# Redesigning an antibody against the Nop domain of Prp31

The surface covered by this antibody was mostly helical, with exposed hydrophobic side chains set among lysines, arginines and a few acidic groups. It belonged to the Nop domain of Xenopus laevis Prp31, a protein of the spliceosome's U4/U6 small nuclear ribonucleoprotein.

Target sequence: IAPNLSIIVGASTAAKIMGIAGGLTNLSKMPACNVMLLGAQRKTLTGFSSTSVLPHTGYIYHSEIVQSLPSDLHRKAARLVSAKCTLASRVDSFHENPEGKIGYDLKEEIERKFDKWQE

Starting antibody Fv: VH: EVQLVQSGAEVKKPGESLKISCKGSGYSFTSYSIGWVRQMPGKGLEWMGIIKLGKSDIRYSPSFQGQVTISADKSITTAYLQWSSLKASDTAMYYCARGIPPLGLDYWGQGTLVTVSS VL: DIVMTQTPLSSPVTLGQPASISCRSSQSLVDKLGFTLLSWLQQRPGQPPRLLIYDAFNQASGVPDRFSGSGAGTDFTLKISRVEAEDVGVYYCMQFFELPYTFGGGTKVEIK

Folding the sequences together gives this model.
Amino acid sequence: IAPNLSIIVGASTAAKIMGIAGGLTNLSKMPACNVMLLGAQRKTLTGFSSTSVLPHTGYIYHSEIVQSLPSDLHRKAARLVSAKCTLASRVDSFHENPEGKIGYDLKEEIERKFDKWQE
Amino acid sequence: EVQLVQSGAEVKKPGESLKISCKGSGYSFTSYSIGWVRQMPGKGLEWMGIIKLGKSDIRYSPSFQGQVTISADKSITTAYLQWSSLKASDTAMYYCARGIPPLGLDYWGQGTLVTVSS
Amino acid sequence: DIVMTQTPLSSPVTLGQPASISCRSSQSLVDKLGFTLLSWLQQRPGQPPRLLIYDAFNQASGVPDRFSGSGAGTDFTLKISRVEAEDVGVYYCMQFFELPYTFGGGTKVEIK
Repeated sequence: IAPNLSIIVGASTAAKIMGIAGGLTNLSKMPACNVMLLGAQRKTLTGFSSTSVLPHTGYIYHSEIVQSLPSDLHRKAARLVSAKCTLASRVDSFHENPEGKIGYDLKEEIERKFDKWQE
Repeated sequence: EVQLVQSGAEVKKPGESLKISCKGSGYSFTSYSIGWVRQMPGKGLEWMGIIKLGKSDIRYSPSFQGQVTISADKSITTAYLQWSSLKASDTAMYYCARGIPPLGLDYWGQGTLVTVSS
Repeated sequence: DIVMTQTPLSSPVTLGQPASISCRSSQSLVDKLGFTLLSWLQQRPGQPPRLLIYDAFNQASGVPDRFSGSGAGTDFTLKISRVEAEDVGVYYCMQFFELPYTFGGGTKVEIK
């Protein structure tokens, strides 16, 4: 249903961020910084014995594409991936690229940047 | 890497024909559009027209309708801008730019300077 | 045709200080889905234009955080929070709401 978005972050992460945003159209209207925070846990309610959650980390931060990098690059990667997800969701919301070819182009851009960061 | 590489500068006389090119690489060419933009010396930007490469849908600015021809050859990922008879007033820088239909023009070529003088 | 009016024509700015560029359209650029079809472009001296902002608010790839867009309906602003030497150039707004697509007249940002 969102082929370009799904190519970038995978079907599971795409479904999660679309779900919490209230659908693809709502997601496509969000700034990238808000998209990056989708699924982020509030820091309250930690007065119990529970697992700590890193502040300001959402579904994209925890996606395979981001987590494949060393941990010191995770926030930088999440920002880049979120920006590309905003663009991909915009394209998907108009049904302009059903084969996902724009999504592949965007993922390739992401991967080239990741390689450059690790030189 | 996404690149739009335009053909080289041209020096022409009034009445001559000209076809300049814009070659896209590093992306799925037919999934996007190519727009053409004129910039006269010392002036701003003027939208000339656009070709949606998936359906070969071509739209012109009224100011350029009948003055130029926009076309493409998908097999070599190249868009073209063409004049049948140049005028001195066609002297300008001509840019091609890649369009994502709902979002605008994201990657631009380096420009082709066209000089038309006697 | 939608007329795009930019002000100022020239904006000399001290390095490290903010710059603000205005663009006004002759009609609303908001489509029926609620998207604002306005882009901001930067043209450095001797270079082709470069996309900075799309949908009035969203930064394009590789654009520094100091560039931000805002606006509603017909009135739009591009802000540079702290101008750097590399920001010298001419800035254009462009509408994609209806054909023919049109540009503003440009705003020159220069270091004083």

All structures and binding outcomes were predicted in silico by a computational model, not measured. Antibody residues carry HC for the heavy chain or LC for the light chain, and residues without a prefix are the target's. Numbering runs sequentially along each chain.

In the starting model, HC I100, HC P102 and HC L103 of CDR-H3 covered L87 and F94. LC F35 of CDR-L1 lay against S28, K29, R90 and F94, while LC D55 of CDR-L2 formed a salt bridge with R90. CDR-H1 supplied hydrogen bonds to N97 and D105. In each round, a script made replacements in the best design so far, the incumbent.

1. HC P102A and LC L33K made the modelled interaction stronger, and this design became the incumbent. The alanine kept the proline's contact with F94 and added a backbone hydrogen bond to R90. The lysine retained a backbone hydrogen bond to K29 and traded the leucine's F94 contact for a hydrogen bond to the S93 backbone. Nearby, HC P101 reached E96 and HC L103 left R90. Either new bond could have contributed to the gain.

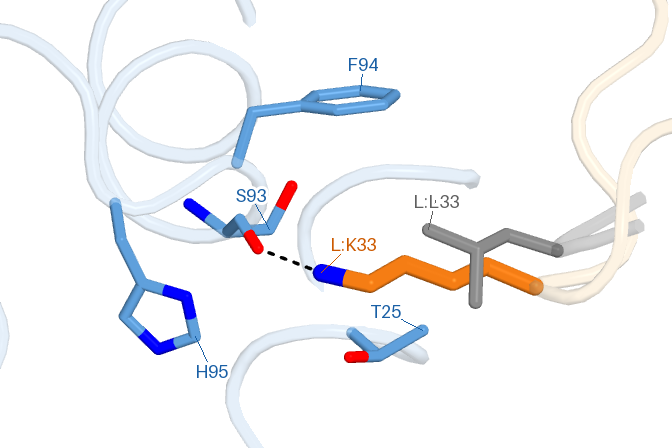
LC L33K beside T25, S93, F94 and H95, with the old side chain in gray, the new one in orange and target residues in blue. The close-ups each come from a single predicted structure, whose polar contacts are dashed; only those that persist from model to model count as bonds in the text.

2. HC P101L with LC L37F left the modelled interface about as good as before, so the incumbent stayed. Both new side chains met F94, and CDR-H3 gained backbone hydrogen bonds to E96. Losses may have offset this: the bonds from HC S31 to N97 and from LC K33 to S93 disappeared, and LC F35 slipped off R90.

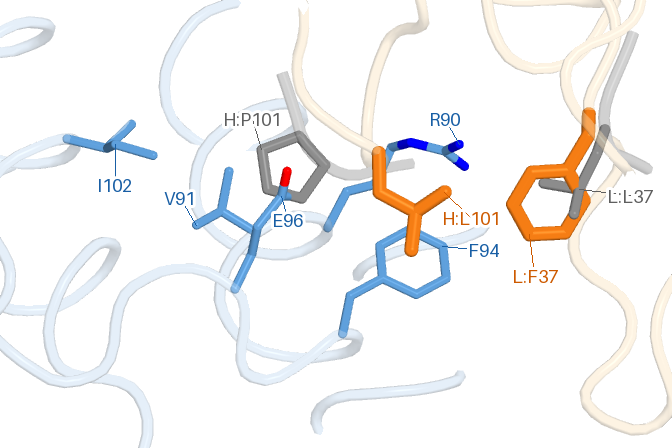
HC P101L and LC L37F with R90, V91, F94, E96 and I102.

3. HC L103A was predicted to be harmless but no improvement, and was not kept. Shortening this CDR-H3 side chain all but removed its contact with L87, while HC E1, HC V2 and HC Y27 picked up R112, E109 and D105, respectively. Either the leucine contributed little or those contacts compensated.

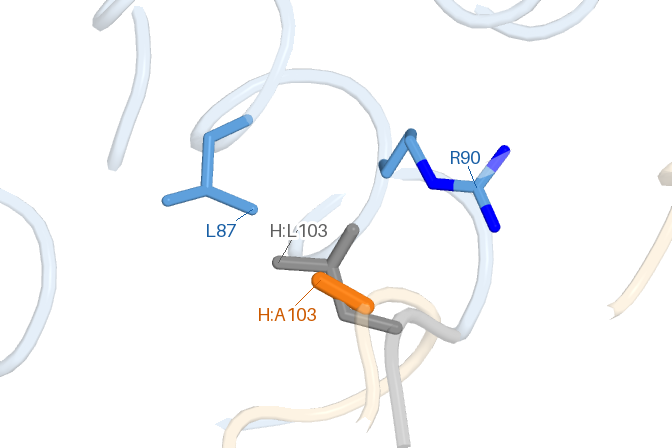
HC L103A next to L87 and R90.

4. HC Y107L and LC F35H roughly tied with the incumbent in silico and were set aside. The tyrosine had only grazed E109, and the leucine found no lasting partner. The histidine stayed against S28, K29 and F94 and hydrogen-bonded to S28, R90 and S93, suggesting that this partly polar site could accommodate either kind of ring.

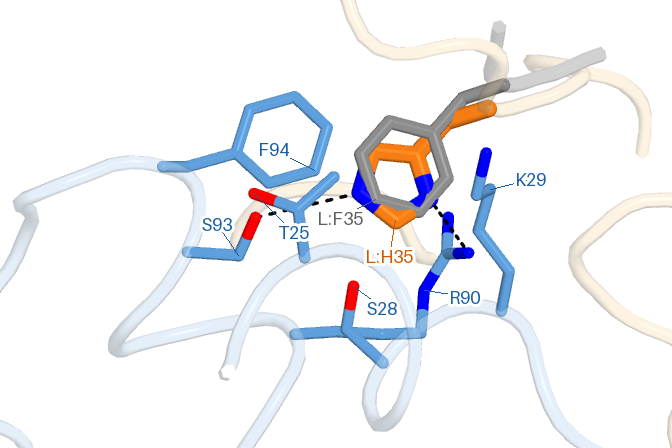
LC F35H among T25, S28, K29, R90, S93 and F94.

5. With LC L37F, LC N58L, LC A60G and LC L99S, the modelled interface improved, and all four were carried forward. LC F37 reached F94, where the leucine had merely brushed R90. In CDR-L2, LC L58 settled against P31, which the asparagine had hardly met. The other two positions made no stable target contact before or after. Added hydrophobic packing was a plausible cause, though no replacement was isolated and LC L37F had brought no net gain as part of round 2.

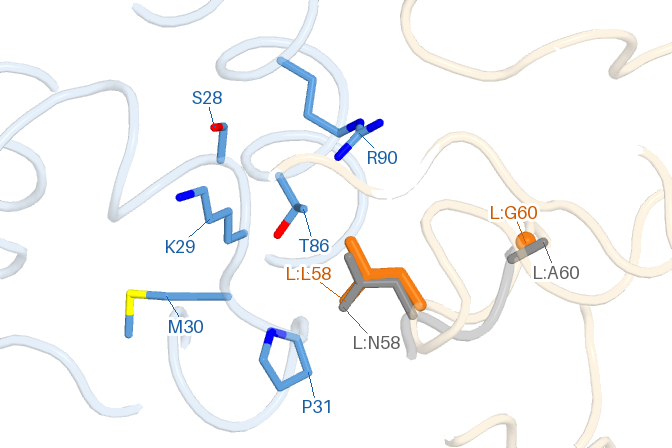
LC N58L and LC A60G with S28, K29, M30, P31, T86 and R90.

6. HC S28I plus LC L58W was disfavored by the calculation, and the incumbent held. The isoleucine kept the backbone hydrogen bond to D105 and added packing against K101 and D105, while the tryptophan still touched P31. Elsewhere, HC S31 lost I102, HC P101 lost E96 and LC F35 lost T25. The extra bulk may have shifted how the antibody sat.

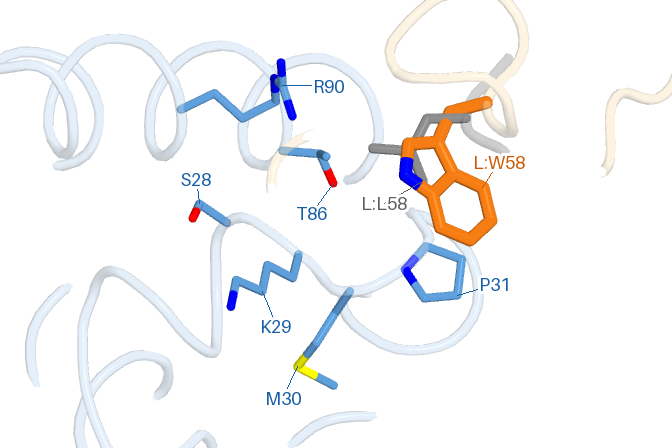
LC L58W near S28, K29, M30, P31, T86 and R90.

7. LC G60Y was predicted to be slightly helpful and entered the incumbent. The glycine had offered the target no lasting contact, whereas the tyrosine extended from CDR-L2 to L87. HC P101 also gained I102. This small benefit belonged to a single replacement, and probably came from laying a ring against a hydrophobic side chain.

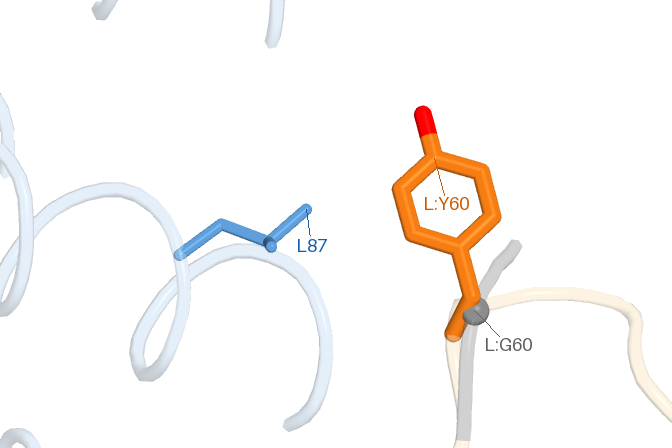
LC G60Y beside L87.

8. HC A102P, LC K33L, LC F37L and LC L58N, all returns to starting residues, made the modelled interaction weaker and were dropped. The proline lost the backbone hydrogen bond to R90, and LC L33 lost the bond to S93. LC L37 no longer reached F94, and LC N58 only skimmed the area around P31. This supported the gains of rounds 1 and 5 as a group, without showing which mattered most.

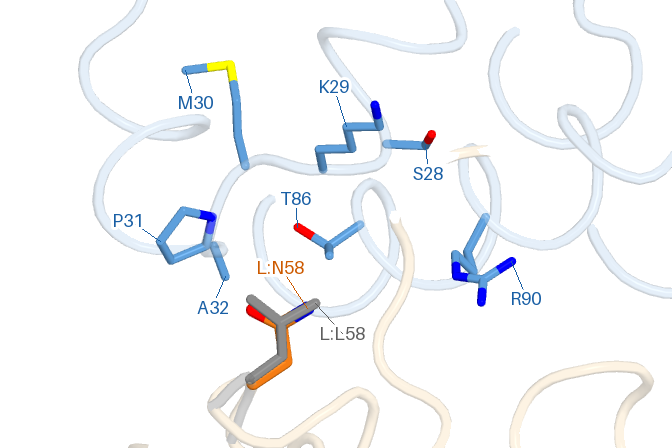
LC L58N with the stretch from S28 to A32, plus T86 and R90.

9. The combination of HC S31A, HC L53I, LC L58T and LC Y60F underperformed in silico and was discarded. The alanine exchanged the N97 hydrogen bond and I102 contact for packing against K101, while HC position 53 stayed off the target. The threonine lost K29 and P31, and the phenylalanine failed to hold L87. CDR-H3 also shed contacts with F94, E96 and I102, so the cost may have been spread across several loops.

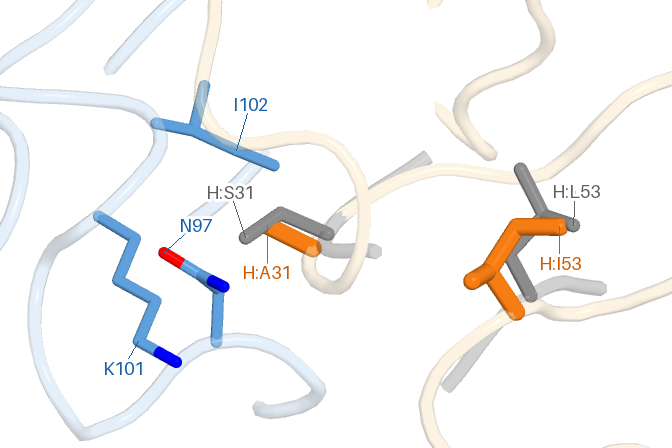
HC S31A and HC L53I with N97, K101 and I102.

10. After HC P101I, HC L103I, LC K33I and LC F57S, the modelled interface deteriorated, leaving the incumbent in place. Both HC isoleucines still lay against the target, and LC F57 had been only marginally involved. However, LC I33 had no side-chain donor for the S93 backbone, LC F35 lost T25 and S28, and HC S31 lost its bond to N97. The new hydrophobic contacts apparently could not make up the difference.

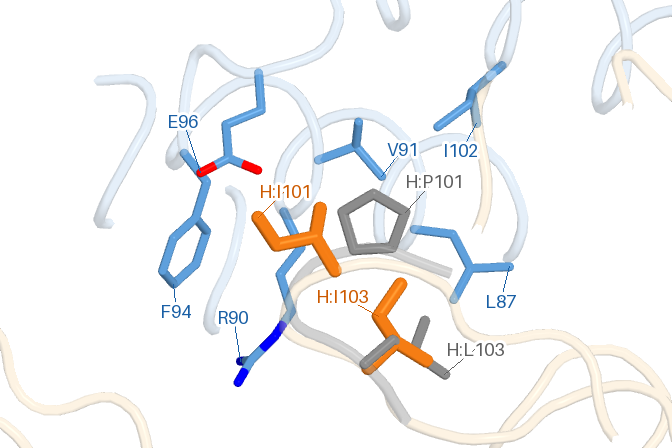
HC P101I and HC L103I among L87, R90, V91, F94, E96 and I102.

11. LC D55Q together with LC S61T was predicted to be harmful and was not retained. The glutamine still touched R90, but a neutral hydrogen bond took the place of the salt bridge. The threonine preserved the hydrogen bond to K84 and added packing against A83 and K84. Losing the charge pair was the likeliest explanation, although HC P101 also left I102 and LC L58 left K29.

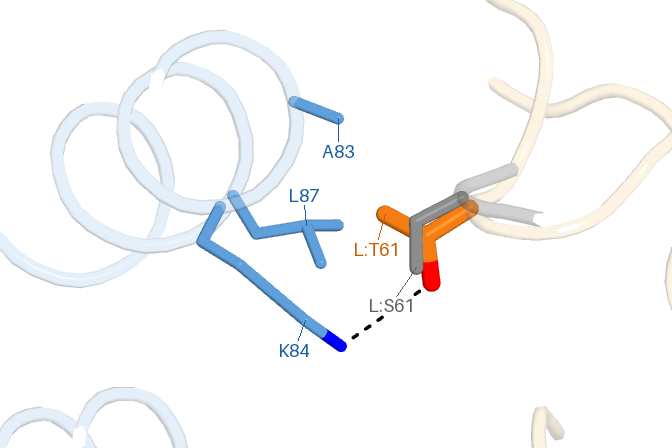
LC S61T next to A83, K84 and L87.

12. HC G26E and HC S31A made little difference to the calculation, and the incumbent remained. The glutamate only grazed R112. The alanine again moved from I102 to K101, but this time held N97 through a backbone hydrogen bond. The serine hydroxyl therefore looked dispensable here, hinting that the other replacements had contributed to the decline in round 9.

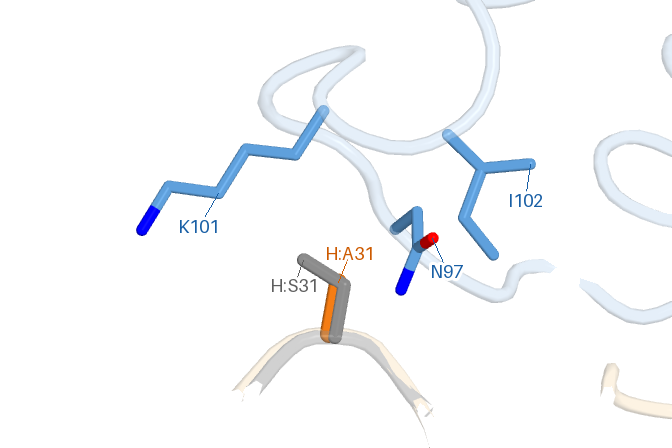
HC S31A beside N97, K101 and I102.

13. HC S31E with HC I100F performed about level with the incumbent in silico and was not adopted. The glutamate kept N97 and I102 and added a salt bridge to K101. The phenylalanine spread over L87, V91, I102 and L106, where the isoleucine had rested on V91, while HC L103 lost L87. The contacts did not explain why this richer interface brought no gain.

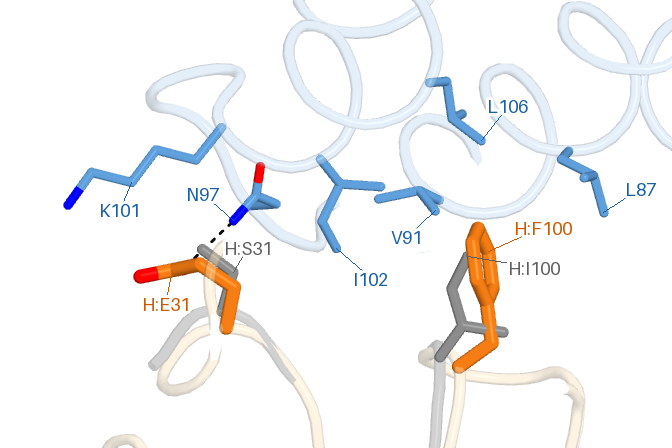
HC S31E and HC I100F with L87, V91, N97, K101, I102 and L106.

14. LC L58H was predicted to be neutral, so the leucine stayed. The histidine gave up P31, hydrogen-bonded to the backbones of S28 and M30, and lay against K29, M30 and T86. Farther away, HC S31 lost its bond to N97. Polar contacts seemed able to stand in for hydrophobic ones at this position.

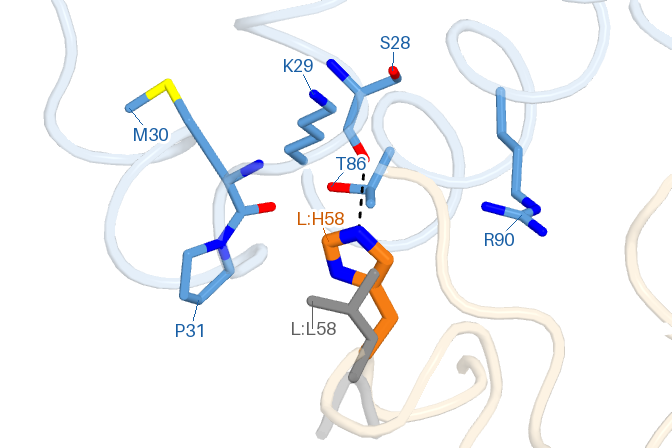
LC L58H among S28, K29, M30, P31, T86 and R90.

The best design overall was the incumbent from round 7, which differed from the start by HC P102A, LC L33K, LC L37F, LC N58L, LC A60Y and LC L99S. It far outperformed the starting antibody in silico, although confidence in its predicted interface was only moderate.

Final antibody Fv: VH: EVQLVQSGAEVKKPGESLKISCKGSGYSFTSYSIGWVRQMPGKGLEWMGIIKLGKSDIRYSPSFQGQVTISADKSITTAYLQWSSLKASDTAMYYCARGIPALGLDYWGQGTLVTVSS VL: DIVMTQTPLSSPVTLGQPASISCRSSQSLVDKKGFTFLSWLQQRPGQPPRLLIYDAFLQYSGVPDRFSGSGAGTDFTLKISRVEAEDVGVYYCMQFFESPYTFGGGTKVEIK

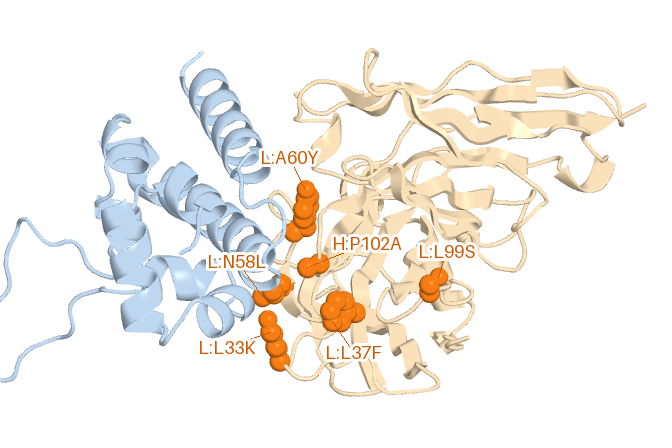
The whole final complex, with the target in pale blue, the antibody in pale orange and side chains that differ from the start as orange spheres.

Against this target, the predictions favored hydrophobic cover for F94, L87 and P31. In the best design, this came from rings at LC 35, LC 37 and LC 60 and a leucine at LC 58, with CDR-H3 alongside. Histidine was tolerated at LC 35 and LC 58. Around that packing, the calculation favored specific polar partners: an acidic side chain at LC 55 for R90, a lysine at LC 33 for the S93 backbone, and an alanine at HC 102 that allowed a backbone bond to R90. Hydroxyl-bearing HC Y32 and LC S61 held D105 and K84, while HC 31, HC 100 and HC 103 accepted quite different side chains.

The predictions argued against neutralizing LC 55, making LC 33 hydrophobic, restoring proline at HC 102, or placing tryptophan, threonine or asparagine at LC 58, though each of these warnings came from replacements made in combination. Extra contacts alone were not reliably favored, especially when existing ones were lost elsewhere.